# A helical minibinder on the sheet face of a halobacterial RSAM target protein

The surface covered by this binder was a stretch of strands bordered by loops, on the RSAM target protein of the CGCGG family from Halobacteria. It offered small polar side chains, a few valines, scattered charges and a turn rich in cysteine and glycine.

The target sequence, possibly one domain of the protein: MSHAHDDTPSVTDEIHDNSWSANLEGPEHAEDRELVVAQAREAVEKTTVGNHVNLVTHEAHGHPETYLYDPLRERFGERVDLTYVDQCGCGGYVVRARVSE

The starting minibinder, 83 residues long: SNAASRDMVREAKEYISALAQNMIREGLLSNERIDKFYSFMSSNIDEIARTEEERSALMAHLDQIREILKSQLKELQALGLAN

Here is the predicted structure of the unmutated complex.
């Protein structure tokens, strides 16, 4: 549960054994792209094999392919599959991160 | 457990509300966006709810949120600030 840099706010307190969505488009994310990356990493870590998390990222940082995919692939390698879904009516960009063995 | 179910439902309701608040704050209200938000959130609820009780509670909250967004859009339209 705890991560090495625990002063970063957590996106969830639970290990998710089903598919779920993480809100990464709050006001705190608008001016802190590194928070988006850190919490996306945490969200994937807390998603069990065979499930996905929809990462809803703040519009201010543009398409997540430009800043989010490389850090996630570096951390998780082939265990994560990233698919861009669409922009939510809420304004955020939605990336589905599916976790495999 | 009942505690884990209550925590999941609470977290999901907060998530739905937070995304809707973003729409209001950022001036992103339109019928098309509200419909797309509702469809997206309905799909999320289907993915995460494990019982009919959980699903029903989350859908009731989503329905309430949709009505709030529609009411806000109507106010903006009456003021000439939205289409």

The binder laid two helices across this face. All structures and outcomes described here came from computation, and none from experiment. Each design made one edit to the baseline, meaning the best design up to that point.

## Helix 1 and the target's N-terminal stretch

The first design changed binder Asp7 to Arg. The aspartate, early in helix 1, had sat close to the like charge of target Glu14. The edit was predicted to be favorable for binding. Arg7 lay against that glutamate and formed a salt bridge with it, so the gain probably came from turning a repulsion into an attraction, although contacts elsewhere also shifted. Arg7 joined the baseline.

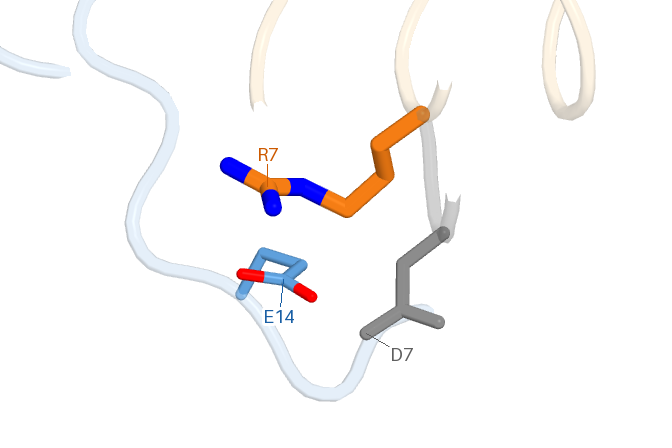
Asp7 to Arg beside target Glu14, with the old side chain in gray, the new one in orange and the target in blue. These views use one predicted model apiece and draw its polar contacts as dashes; the text follows the consensus of the predictions, so the two can differ.

Further along helix 1, Tyr15 was changed to Phe. Its ring had rested on target strand residues Ser21, Asn23 and Val56. Predicted binding after this edit was much stronger. Phe15 kept those contacts and also reached target Ala22. The two side chains differ only by a hydroxyl, which is costly to bury without a hydrogen-bond partner, and removing it plausibly let the ring settle more comfortably. Phe15 was carried forward.

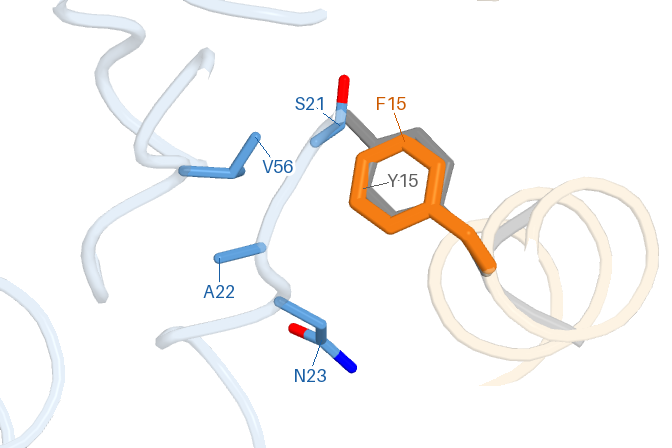
Tyr15 to Phe, with target Ser21, Ala22, Asn23 and Val56.

## Loops around the site

The next design changed Arg50 to Tyr in a binder loop. The arginine had hydrogen-bonded to the backbone of target Asp17 and leaned on target Asn18. Modelled binding to the target appeared unchanged. Tyr50 gave up those contacts and only grazed target Asn51, which suggested that the arginine had contributed little. The baseline kept Arg50.

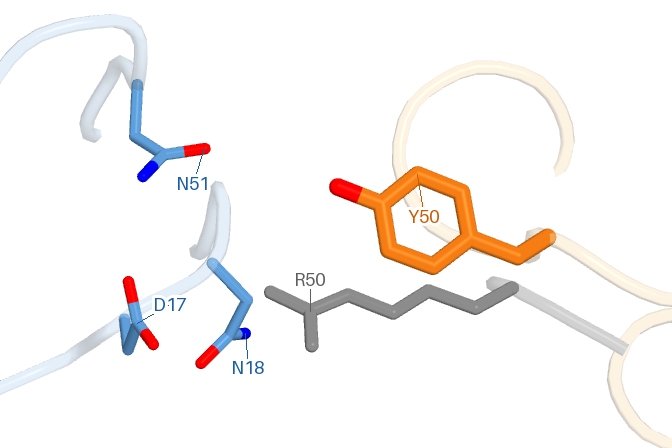
Arg50 to Tyr, with target Asp17, Asn18 and Asn51.

In helix 1, Met23 was changed to Ala. The methionine had covered Gly89 and Cys90 in the target's glycine-rich turn. With this edit, the computed association deteriorated. Ala23 still touched Cys90 but no longer reached Gly89, and binder Arg33 lost its hydrogen bond to that glycine's backbone. A longer side chain was probably needed to span the turn, and Met23 stayed.

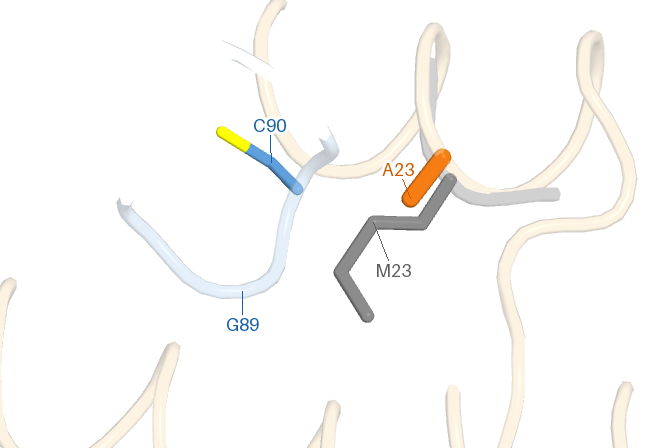
Met23 to Ala, with target Gly89 and Cys90.

## The middle of the sheet

Binder Phe15, which lay across target Ser21, Ala22, Asn23 and Val56, was changed to Ile. In models of the complex, this variant bound far less favorably than the baseline and was set aside. Ile15 touched only Ser21, and binder Asn44 and Glu47 lost their hydrogen bonds to target Asn54. Isoleucine is hydrophobic but short and branched near the backbone, and it apparently could not replace a broad, flat ring.

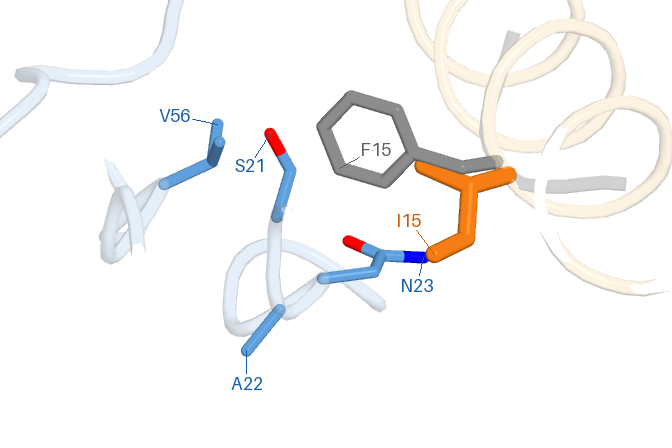
Phe15 to Ile, with target Ser21, Ala22, Asn23 and Val56.

On helix 2, Phe40 was changed to Leu. The phenylalanine had sat against target Cys88 and Val94. With this edit, the binder was predicted to grip the target better. Leu40 retained only the Cys88 contact, while binder Phe37 now also met that cysteine. The ring at position 40 may have been too bulky, with a smaller residue letting the helix seat better. Leu40 entered the baseline.

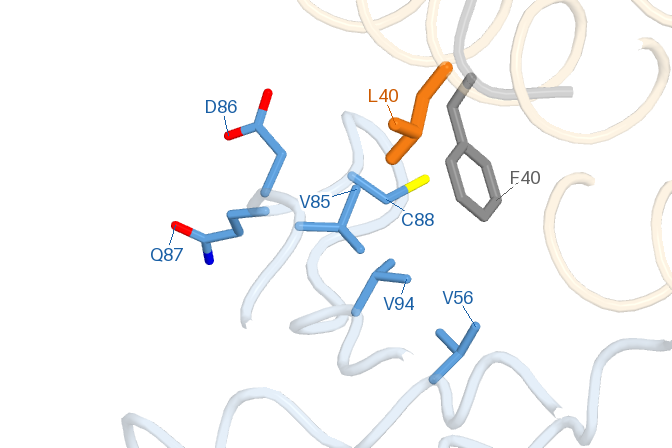
Phe40 to Leu, with target Val56, Val85, Asp86, Gln87, Cys88 and Val94.

## The flanks of the sheet

Late in helix 1, Arg25 was changed to Glu, reversing the charge of a residue that had rested on target Pro27. The edit was computed to be neutral for binding. Glu25 made no lasting contact with the target, so the touch on the proline seemed dispensable. Arg25 remained.

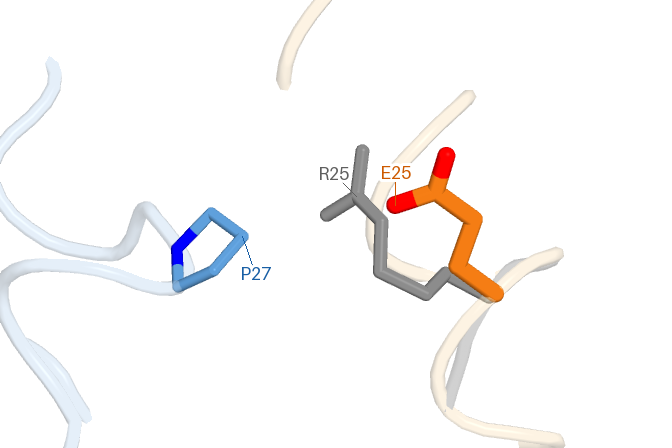
Arg25 to Glu, with target Pro27.

Another design changed binder Leu40 to Asn, placing an amide where the leucine had met target Cys88. Expected binding afterward was about the same. Asn40 stayed against Cys88 and hydrogen-bonded to target Asp86 and the backbone of target Gly89. Those bonds may only have repaid the cost of taking the amide out of water. Since asparagine and leucine are similar in shape, size seemed to matter more here than polarity. The baseline retained Leu40.

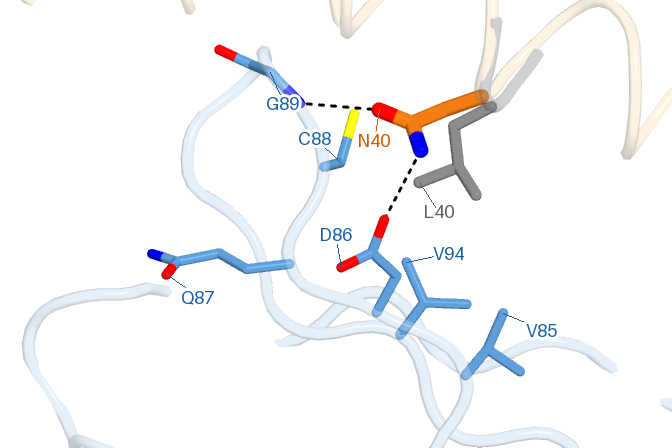
Leu40 to Asn, with target Val85, Asp86, Gln87, Cys88, Gly89 and Val94.

Near the end of helix 2, Ile48, which touched target Ser19, was changed to Val. Binding to the target, as modelled, looked unchanged. Val48 reached the same serine, suggesting that isoleucine's extra carbon was not needed. Binder Asn44 lost its hydrogen bond to target Asn54 without evident cost. The edit was not adopted.

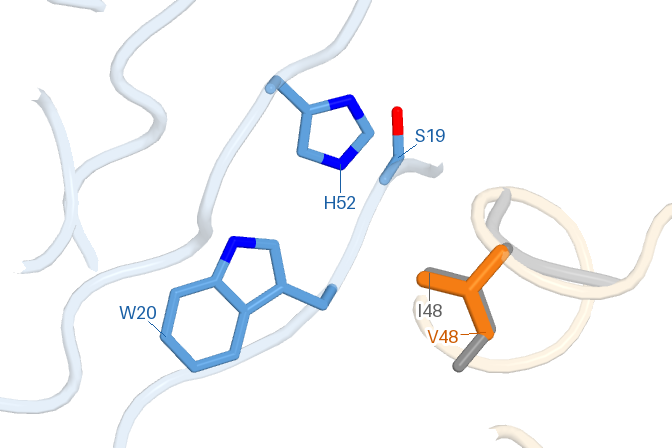
Ile48 to Val, with target Ser19, Trp20 and His52.

In the adjoining binder loop, Arg50 was changed to Lys. In this baseline the arginine only brushed target Asp17 and Asn18. The predicted association seemed to hold. Lys50 kept the positive charge and skimmed the same residues. Together with the tyrosine variant, this pointed to a position too loosely engaged to matter much, and Arg50 was left in place.

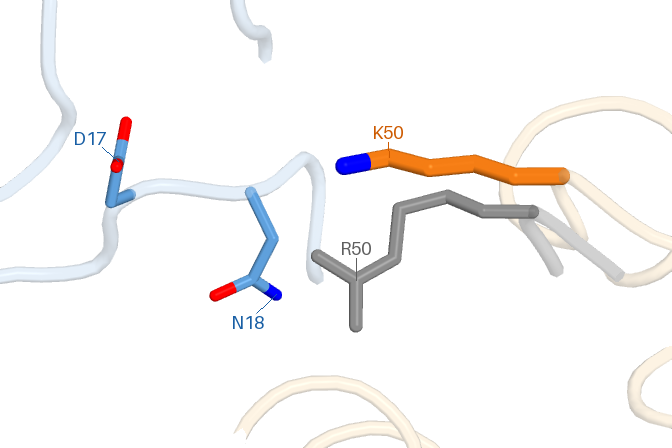
Arg50 to Lys, with target Asp17 and Asn18.

## The inward faces of the two helices

Leu19 in helix 1 was changed to Tyr. The leucine had nestled among target Asn23, Glu25, Val56 and Cys90. In the computed complex, the variant bound far less favorably than the baseline. It could not be placed reliably on the target, so there were no new contacts to interpret. One possibility was that the long, rigid ring did not fit the space leucine had filled. Leu19 was kept.

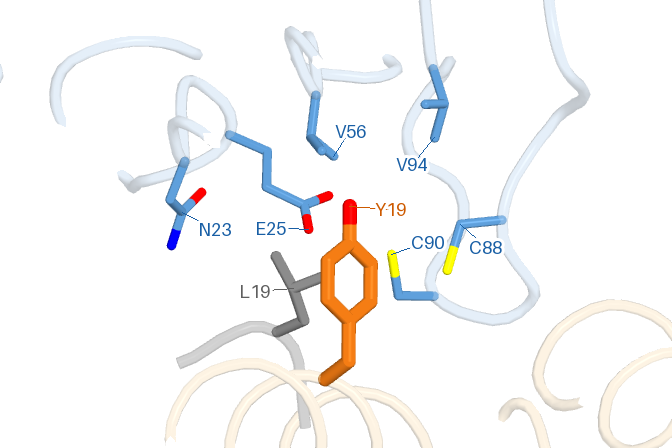
Leu19 to Tyr, with target Asn23, Glu25, Val56, Cys88, Cys90 and Val94.

On helix 2, Ile48 was changed to Tyr, again replacing the side chain that lay on target Ser19. With this edit, the binder was expected to grip the target worse. Tyr48 contacted target Ser19 and Trp20 and hydrogen-bonded to target Ser21 and Asn54, but binder Asn44 lost its bonds to those same partners. The tyrosine seemed to displace a neighbor's interactions, a reminder to read new contacts alongside lost ones. Ile48 stayed in the baseline.

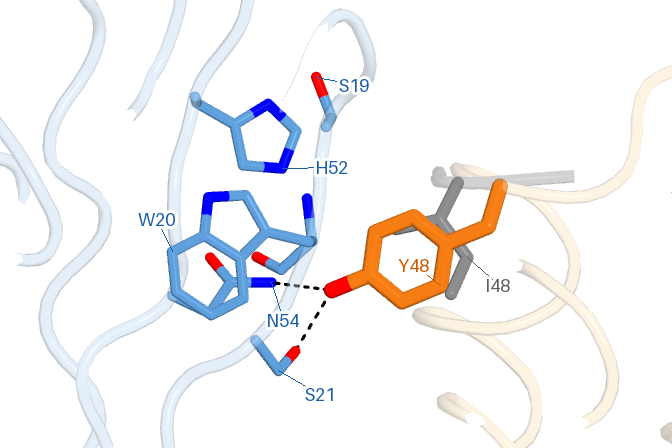
Ile48 to Tyr, with target Ser19, Trp20, Ser21, His52 and Asn54.

Back on helix 1, Asn22 was changed to Tyr. The asparagine had lain against target Glu25 and hydrogen-bonded to the backbone of target Cys90. The edit was predicted to be strongly unfavorable for binding and was dropped. No dependable bound arrangement emerged, leaving the cause uncertain. A bond to the backbone demands a particular distance and angle, which a much larger side chain probably could not reproduce.

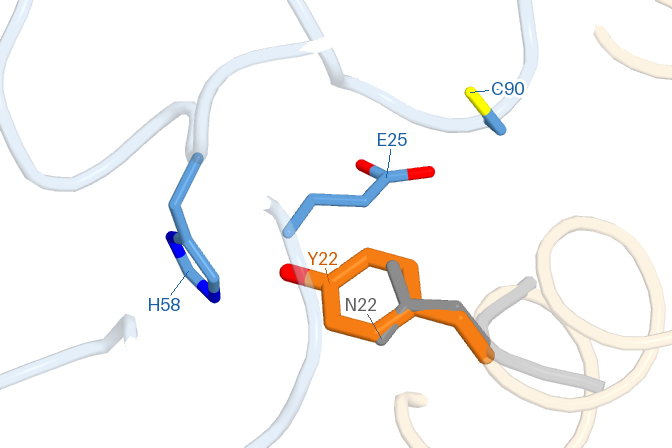
Asn22 to Tyr, with the variant laid onto the earlier design's pose beside target Glu25, His58 and Cys90.

## Charged positions along the helices

Glu47 in helix 2 was changed to Tyr. The glutamate had touched target His52, hydrogen-bonded to target Asn54 and formed a salt bridge with target Arg96. Computed binding after the edit was weaker. Tyr47 lay against His52 and Arg96 but made neither the hydrogen bond nor the salt bridge. Packing alone apparently could not replace a carboxylate facing a positive charge, and Glu47 was retained.

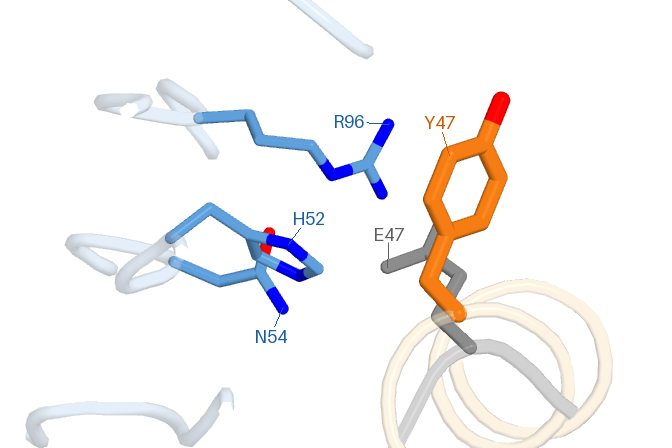
Glu47 to Tyr, with target His52, Asn54 and Arg96.

The binder's own Glu14, a helix 1 residue with no persistent target contact, was changed to Lys. Predicted binding to the target appeared unaltered. Lys14 found no partner either, which probably explained why the charge reversal mattered so little, even though binder Glu11 lost its hydrogen bond to target His16. The baseline stayed as it was.

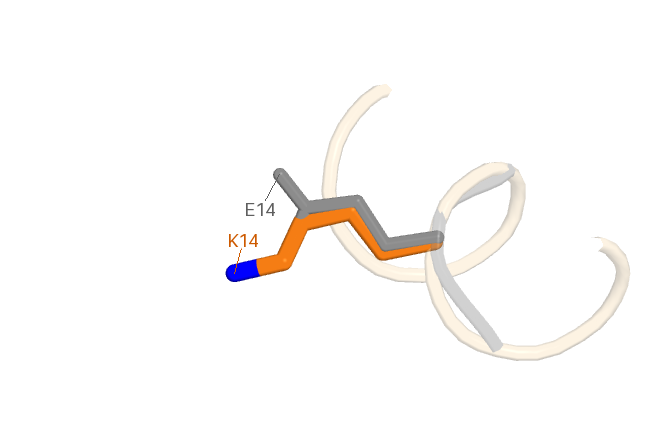
Binder Glu14 to Lys, with no target residue near enough to be drawn.

## Over the target's Val56 and Cys88

Binder Phe15 was changed to Met, replacing the ring that covered target Ser21, Ala22, Asn23 and Val56. With this edit, the modelled association weakened. Met15 reached all the same residues, but binder Leu19 lost touch with target Asn23, and hydrogen bonds from binder Asn44 to target Ser21 and from binder Glu47 to target Asn54 disappeared. A flexible chain may have supported the surrounding interface less well than a rigid ring. Phe15 remained.

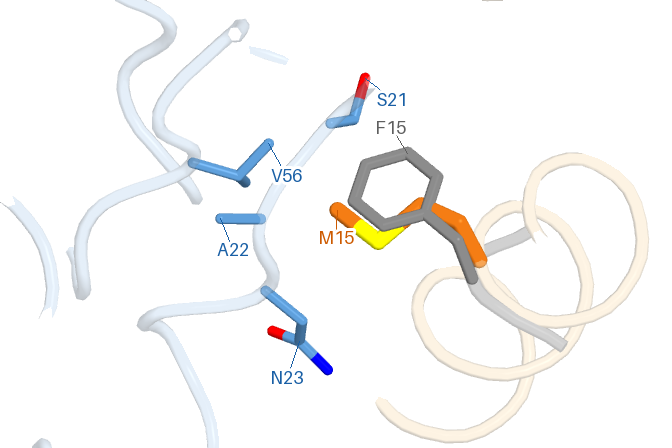
Phe15 to Met, with target Ser21, Ala22, Asn23 and Val56.

On helix 2, Leu40, resting on target Cys88, was changed to Ile. In models of the complex, this variant bound about as favorably as the baseline. Ile40 touched target Asp86 as well as Cys88, with no net benefit. This fitted the idea that the position accepted various medium-sized side chains, and Leu40 was kept.

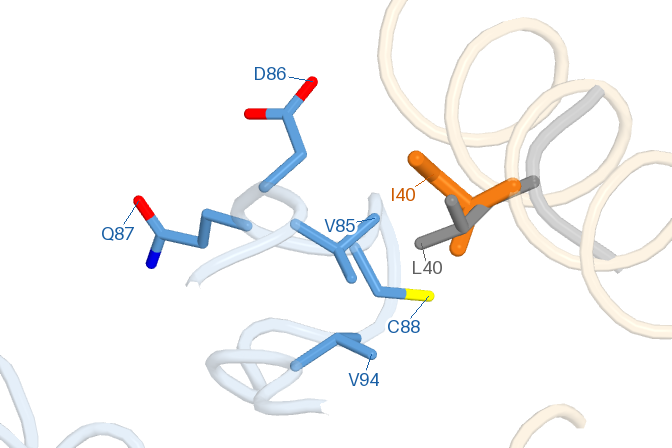
Leu40 to Ile, with target Val85, Asp86, Gln87, Cys88 and Val94.

Binder Leu19, seated among target Asn23, Glu25, Val56 and Cys90, was changed to Gln. With this edit, the binder's predicted grip on the target was worse. Gln19 hydrogen-bonded to Asn23 and still met Glu25 and Cys90, but it lost Val56, and binder Glu47 lost its bond to target Asn54. The new hydrogen bond probably did not compensate for burying a polar group and giving up hydrophobic packing. The edit was not carried forward.

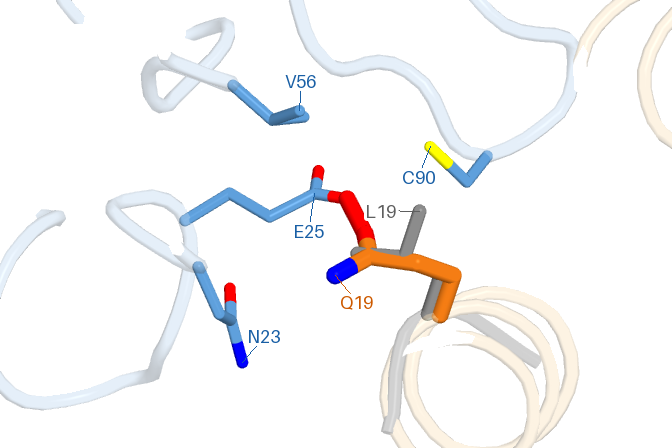
Leu19 to Gln, with target Asn23, Glu25, Val56 and Cys90.

## The interface as a whole

The best design of the series combined Asp7 to Arg, Tyr15 to Phe and Phe40 to Leu. It ranked far above the start in predicted binding, and its interface was modelled with confidence.

Its sequence: SNAASRRMVREAKEFISALAQNMIREGLLSNERIDKFYSLMSSNIDEIARTEEERSALMAHLDQIREILKSQLKELQALGLAN

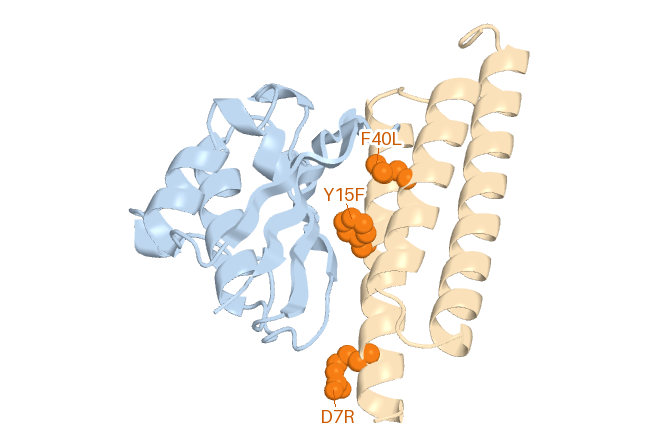
The whole final complex, with the target in pale blue, the binder in pale orange and the side chains that differ from the start as orange spheres.

On helix 1, the predictions favored a closely fitted hydrophobic stripe. Binder position 15 did best with a flat ring lacking a hydroxyl, position 19 with leucine against target Val56, and position 23 with a side chain long enough to cover target Gly89 and Cys90. Around this stripe they favored matched polar groups: a compact Asn22 bonded to the target backbone, Arg7 opposite target Glu14, and Glu47 opposite target Arg96.

On helix 2, position 40 favored a medium-sized residue, polar or not, and position 48 a small branched one. Binder Arg33, Lys36 and Asn44 also made polar contacts, but they were never edited, so their importance was untested. Positions 14, 25 and 50 of the binder tolerated the edits tried.

The predictions argued against tyrosine at binder positions 15, 19, 22, 47 and 48, and against phenylalanine at 40. They also disfavored an acid facing target Glu14, the loss of the ring at 15, an amide at 19 and a shortened side chain at 23. On this surface, fit and complementary charge appeared to count for more than added hydrogen bonds.